Client: The target is alpha-ribazole-5'-phosphate phosphatase from Acetobacteraceae. The site consists mostly of loops, with some helical surface.

Target sequence: MTVSLTRPAPQQTNQGNFLDTPQLAPGITRFWLIRHALVEQNARLRLYGALDVPLCPDSLIAQRPMYEALAARLPREAHWLVSPLSRTRRTAEAIQEAGYGPVPMDVEPALIEQNLGEWHNMPHQELPQHLRLAPHPFWSISATECPPGGESMLDVCGRVGVTLDRLAEAYEGQDIVAVSHGGAIRAALAHALRIHPETALHFSIQNLSLTILERLNEGWRVVTVNELPGI

Starting minibinder, 77 residues: GITLSEIKEDIKEYVKENYGLDVKRMFKGNFDDVDFFTVYPDDDDDDDEDDFIMVFVLPEDDEDSYTLSGYDVSEFK

Computed backbone of the complex, before any changes:
Amino acid sequence: MTVSLTRPAPQQTNQGNFLDTPQLAPGITRFWLIRHALVEQNARLRLYGALDVPLCPDSLIAQRPMYEALAARLPREAHWLVSPLSRTRRTAEAIQEAGYGPVPMDVEPALIEQNLGEWHNMPHQELPQHLRLAPHPFWSISATECPPGGESMLDVCGRVGVTLDRLAEAYEGQDIVAVSHGGAIRAALAHALRIHPETALHFSIQNLSLTILERLNEGWRVVTVNELPGI
Amino acid sequence: GITLSEIKEDIKEYVKENYGLDVKRMFKGNFDDVDFFTVYPDDDDDDDEDDFIMVFVLPEDDEDSYTLSGYDVSEFK
Repeated sequence: MTVSLTRPAPQQTNQGNFLDTPQLAPGITRFWLIRHALVEQNARLRLYGALDVPLCPDSLIAQRPMYEALAARLPREAHWLVSPLSRTRRTAEAIQEAGYGPVPMDVEPALIEQNLGEWHNMPHQELPQHLRLAPHPFWSISATECPPGGESMLDVCGRVGVTLDRLAEAYEGQDIVAVSHGGAIRAALAHALRIHPETALHFSIQNLSLTILERLNEGWRVVTVNELPGI
Repeated sequence: GITLSEIKEDIKEYVKENYGLDVKRMFKGNFDDVDFFTVYPDDDDDDDEDDFIMVFVLPEDDEDSYTLSGYDVSEFK
């Protein structure tokens, strides 16, 4: 159970204008999922998926106010997770440097992005020629399409879902900040809502956006999806 | 810089020139940080949402230019 009397500064503008704010049950584990910042332009020209590509330096500088907004928004007493890919650690570091302060981060392998297998480094415009299944209107690759040597989004939902359930047990009643990827966060939503991953590909998950999930007894509550910093 | 309105107008022109179709609506998708637009043509005989054109917006070295590359999903299969 979280002791609310020790929480910092509860004052928020327009707090009385939000009506869907149910009382939290004791022992609620809360996940604060952040999609990593924008990667360098050369990497964006090709399918990069699970490849370890770096952040865009200019975007990192230009988006300082967004990192400051995240630093102010995130809970002060949280366990921090990143994926194995450097872009998630660098994003987490930028948030901490922007006002949150240094906190140790653990690597959670299961929060890595969809493995695109043999399709890694393919120019985006060449992708449709390799698809076996009709493309998704918002994701390009249907949730059941499995790149050769890679994963489908159905596979991602399986590994992310198991991991979220495990982390909710391990960190019962605590806040978890996890910097992850667009596909993995959509998979987390699919798991939380018990919807097919194909449906979850309709969610927009922008770079630096915040998605909040709460573990309740054997279920989940989605608090926000794709919340942009500074709004 | 390039505005969303400018990109959308270029896409409408691209679709008209390459497919002979007018645009009913379009919206942005994103995969691996590359923007593409899902374009639904203005065709009274085709209300099926499975029939759309994917238009990739491919940045050039010049930050004020891009290449459009379309793929008509109806040609799939």

Consultant: All the structures and outcomes we discuss are computed predictions about the interface, not measurements.

Client: Binder M54 rests against target P135 and S140. What does M54R do to binding?

Consultant: It strengthens predicted binding and gives us a new working design, the basis for further substitutions. Arginine hydrogen-bonds to the backbone of target H136 and P137, probably supplying donors that methionine lacks.

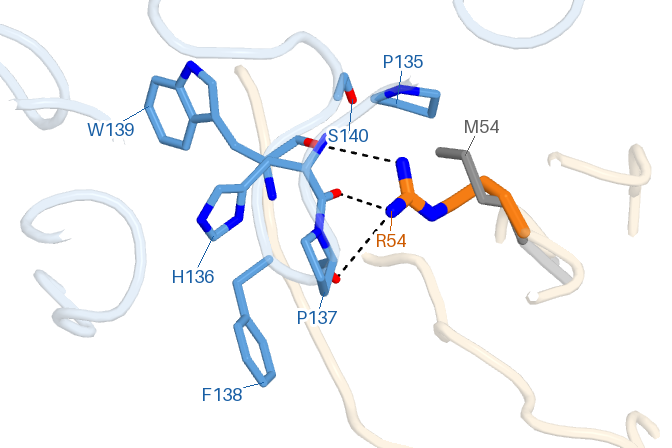
M54R beside target P135 to S140, with the old side chain gray, the new one orange and target residues blue. In every panel, a dashed line is a polar contact in that particular model; the text follows the consensus of the predictions, so the two can differ.

Client: Binder D32 hydrogen-bonds to the backbone of target Y48 and G49, while Y71 touches target P128 and P135. Is the binder improved by D32N/Y71Q?

Consultant: It appears not; predicted binding is far worse, with no reliable placement on the target. Losing the charge or the ring could be responsible.

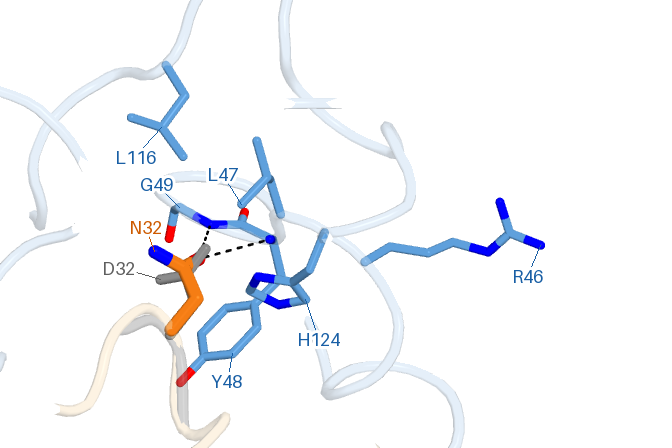
D32N near target L47, Y48 and G49.

Client: Binder F31, in the first strand, nestles among target L47, L116, W139 and S140. What verdict would you give F31L?

Consultant: Unfavourable; modelled binding goes down. Leucine keeps no consistent contact, suggesting that this largely hydrophobic patch needs the bigger ring.

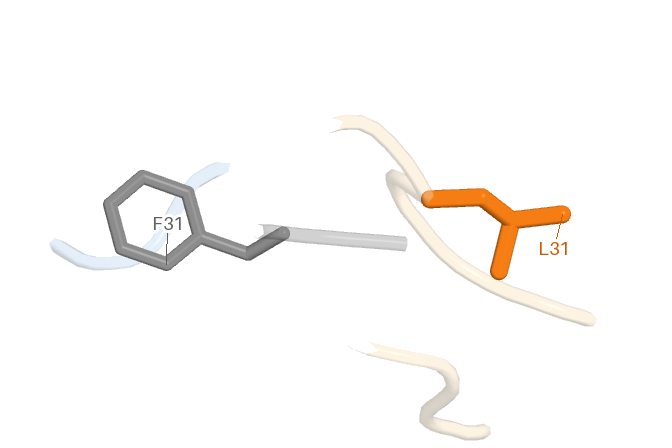
F31L, with the old binder laid onto the new pose.

Client: Binder R54 bonds to the target backbone at H136 and P137. With R54I, is binding tightened or loosened?

Consultant: Loosened, by the look of the prediction. Isoleucine touches target P135 but, like methionine, cannot donate side-chain hydrogen bonds, which probably explains the loss.

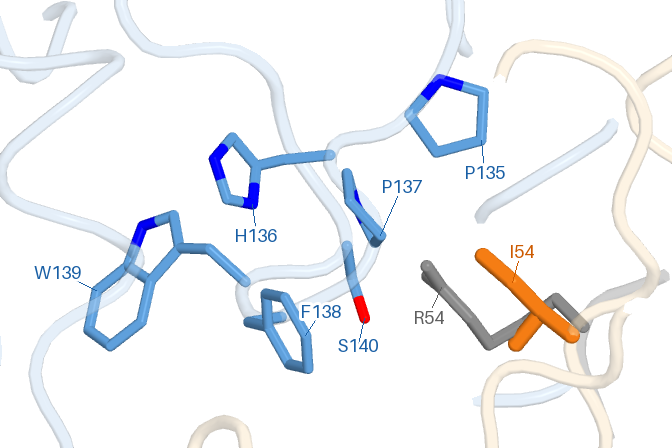
R54I beside target P135, H136 and P137.

Client: Binder F31 sits against target L47 and W139, and the backbone of binder E60 bonds to target Q41. What does F31L/E60R do?

Consultant: It greatly weakens predicted binding and leaves the pose uncertain. F31L is harmful alone, and the charge reversal may add to the damage.

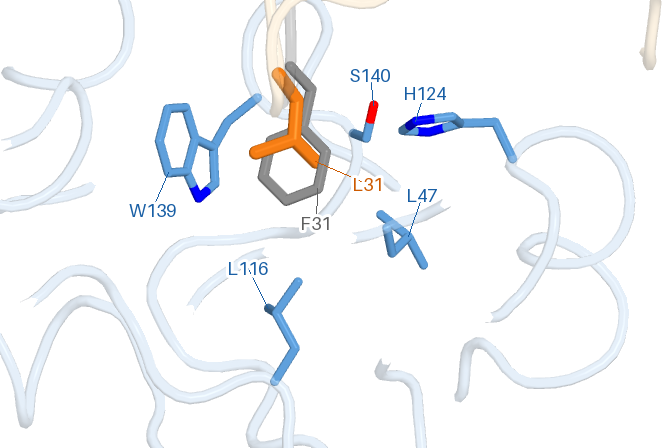
F31L among target L47, L116 and W139.

Client: Binder loop residue D33 forms a salt bridge with target R35, while E60 bonds to target Q41. Does D33K/E60V improve things?

Consultant: Apparently not; computed binding falls sharply, and no dependable arrangement emerges. Lysine near target R35 and R44 may be repelled, though valine could also contribute.

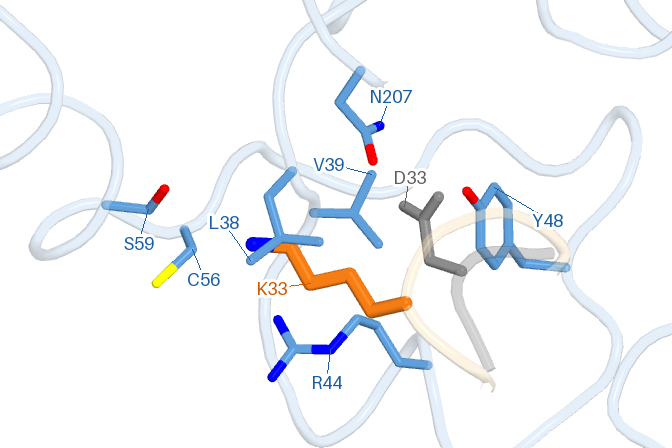
D33K laid onto the earlier design's pose, near target L38, R44 and Y48.

Client: Binder L58, in the third strand, touches target Q125. What is your verdict on L58Q?

Consultant: Unfavourable; predicted binding drops. Glutamine hydrogen-bonds to target Q125 and touches target L45, which binder P59 lets go. With other contacts also gained, the cause is unclear.

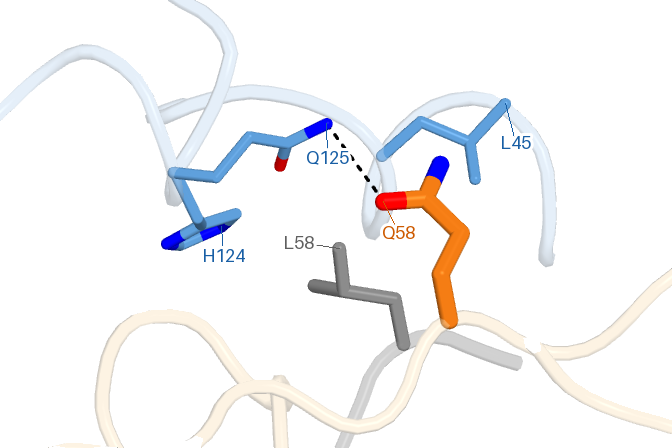
L58Q beside target L45, H124 and Q125.

Client: Binder F56 lies against target H124, Q125 and P128, and S69 grazes target Q125. Does F56L/S69G tighten or loosen binding?

Consultant: It loosens it in the model. Leucine no longer reaches target P128, and glycine makes no lasting contact and may destabilise its strand. Either could matter.

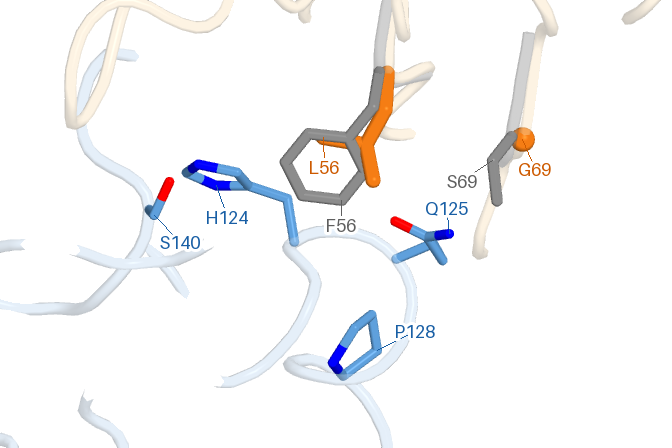
F56L/S69G near target H124, Q125 and P128.

Client: Binder F52, in a loop, leans on target P135 and P137. What does F52M do?

Consultant: Nothing notable; predicted binding holds steady, and the working design still carries only M54R. Methionine just brushes target P135, so the ring seems dispensable.

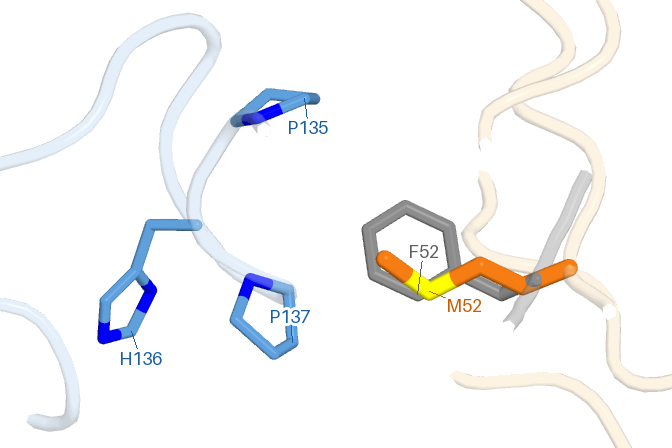
F52M beside target P135, H136 and P137.

Client: Binder F36 meets target F138 and W139, and R54 bonds to the backbone of that same target loop. Is the binder improved by F36N/R54K?

Consultant: It appears not; modelled binding is much worse, and the binder cannot be placed with confidence. Lost aromatic packing and lysine's more limited hydrogen bonding are both plausible causes.

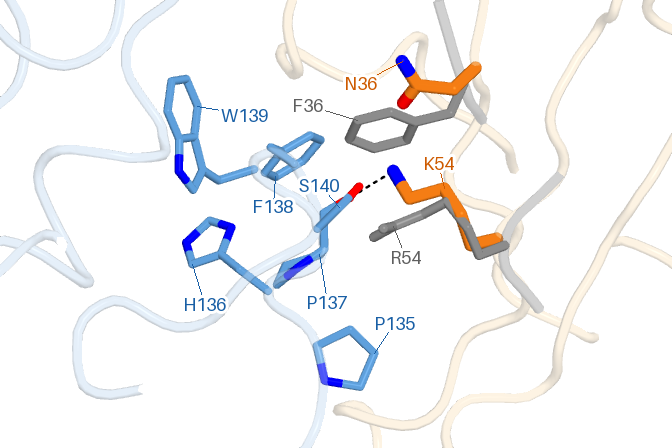
F36N/R54K along target P135 to S140.

Client: Binder F27 touches target F138, and F52 touches target P135 and P137. How would you judge F27Y/F52Q?

Consultant: Neutral; predicted binding is flat, so neither is kept. Tyrosine preserves the contact with target F138, while glutamine disengages, again suggesting that position 52 contributes little.

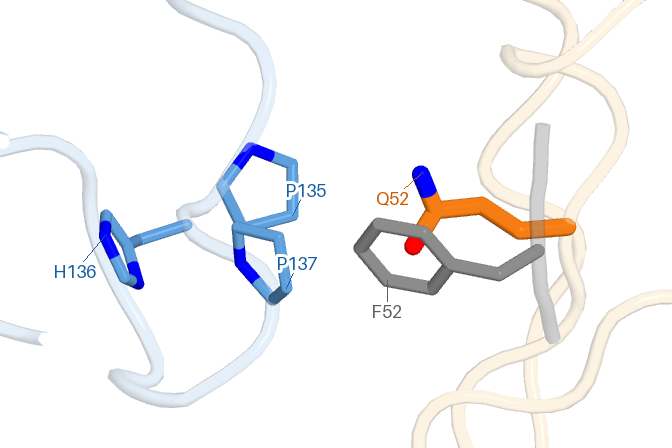
F52Q near target P135, H136 and P137.

Client: Binder V34, in the second strand, contacts target H124. With V34L, is binding tightened or loosened?

Consultant: Tightened, the prediction suggests, and V34L joins the working design. Leucine still meets target H124, and binder D33 gains a hydrogen bond to the backbone of target V39. The longer side chain may fill the space better.

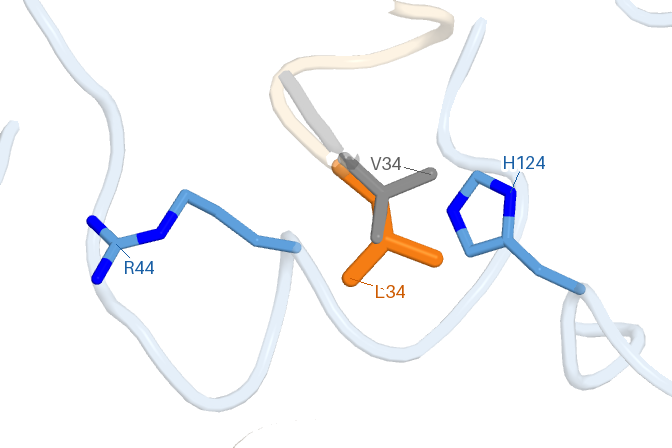
V34L beside target R44 and H124.

Client: Binder F36 sits against target F138 and W139. What does F36L do?

Consultant: It weakens predicted binding. Leucine only skims target S140, so hydrophobicity without the ring's size and shape seems insufficient.

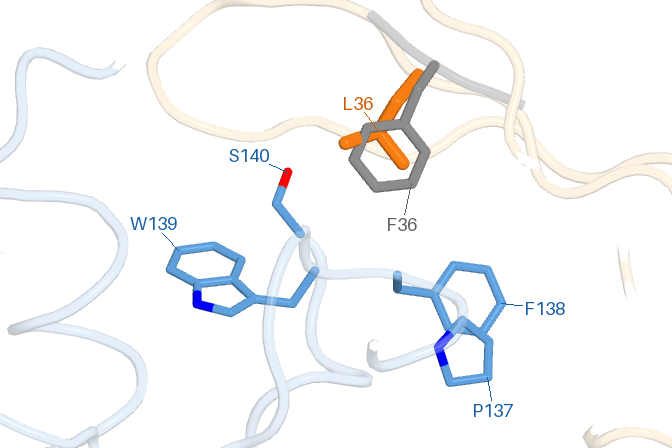
F36L near target F138, W139 and S140.

Client: Binder S5, in the helix, has no regular target contact, while L34 touches target H124. Is S5D/L34V an improvement?

Consultant: It appears not; computed binding worsens. Aspartate stays off the interface, and valine still touches target H124. Undoing the helpful V34L is the likeliest cause.

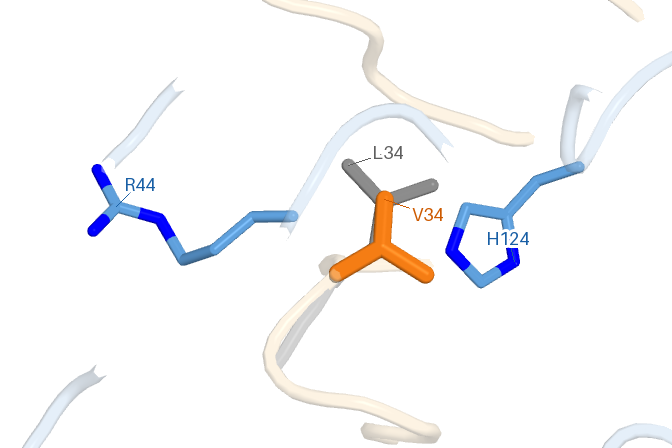
L34V beside target R44 and H124.

Client: Binder F56 contacts target H124, Q125 and P128, while binder loop residue E75 has no stable partner there. What verdict would you give F56Y/E75R?

Consultant: Favourable; predicted binding goes up, and both enter the working design. Tyrosine keeps target H124 and trades the other contacts for a hydrogen bond to target S140. Arginine bonds to the backbone of target P128. Either new bond could explain the gain.

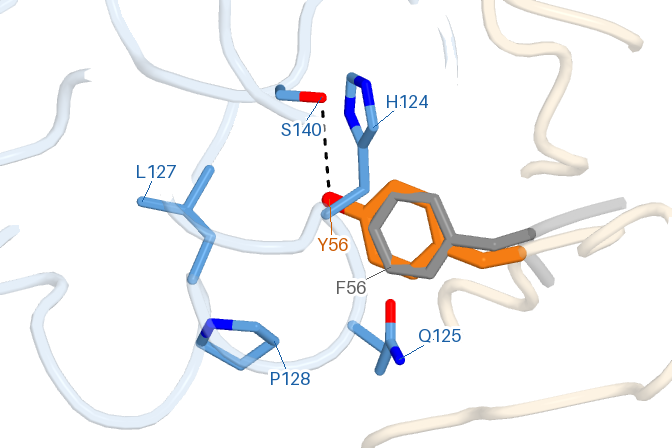
F56Y among target H124, Q125, P128 and S140.

Client: Binder N30 lightly brushes target F138 and W139, and binder E49 makes no persistent contact. Does N30D/E49L tighten or loosen binding?

Consultant: It tightens it in the model, and both are kept. Aspartate forms a salt bridge with target R35, leucine grazes target P137, and binder R54 adds a bond to the backbone of target W139. The salt bridge is a plausible reason, but no design separates the substitutions.

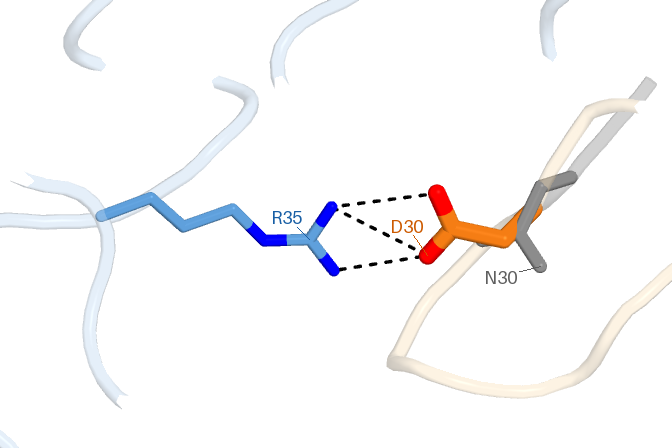
N30D beside target R35.

Client: Which design is best overall?

Consultant: The one carrying N30D/V34L/E49L/M54R/F56Y/E75R. Its predicted binding is far better than at the start, and its interface is modelled with confidence.

Final sequence: GITLSEIKEDIKEYVKENYGLDVKRMFKGDFDDLDFFTVYPDDDDDDDLDDFIRVYVLPEDDEDSYTLSGYDVSRFK

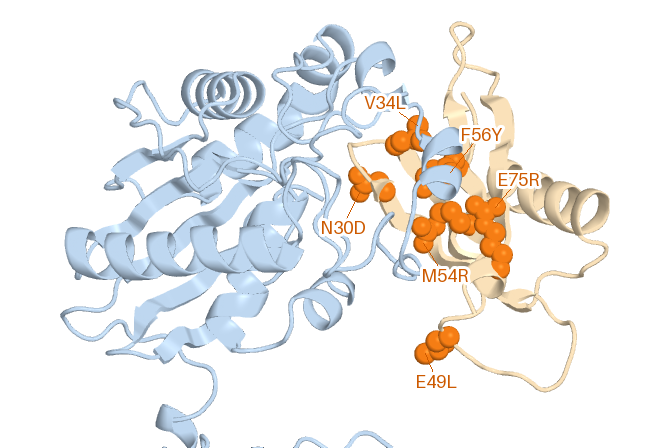
The final complex, with the target pale blue, the binder pale orange and side chains that differ from the start as orange spheres.

Client: What does this target want from a binder?

Consultant: The predictions favour aromatic rings at binder positions 31 and 36, around target W139, and leucine over valine at 34, against target H124. They favour arginine at binder 54, donating hydrogen bonds to the target loop's backbone.

Paired substitutions give less certain support for binder aspartates at 30 and 33 facing target R35, and at 32 against the backbone of target Y48 and G49. The same caution applies to hydrogen bonding through binder Y56 and R75. Binder position 52 appears tolerant.

The predictions argue against shrinking binder F31 or F36 to leucine, putting methionine or isoleucine at 54, or using glutamine at 58, where a new hydrogen bond brings no benefit. A positive charge at binder 33 is probably best avoided too.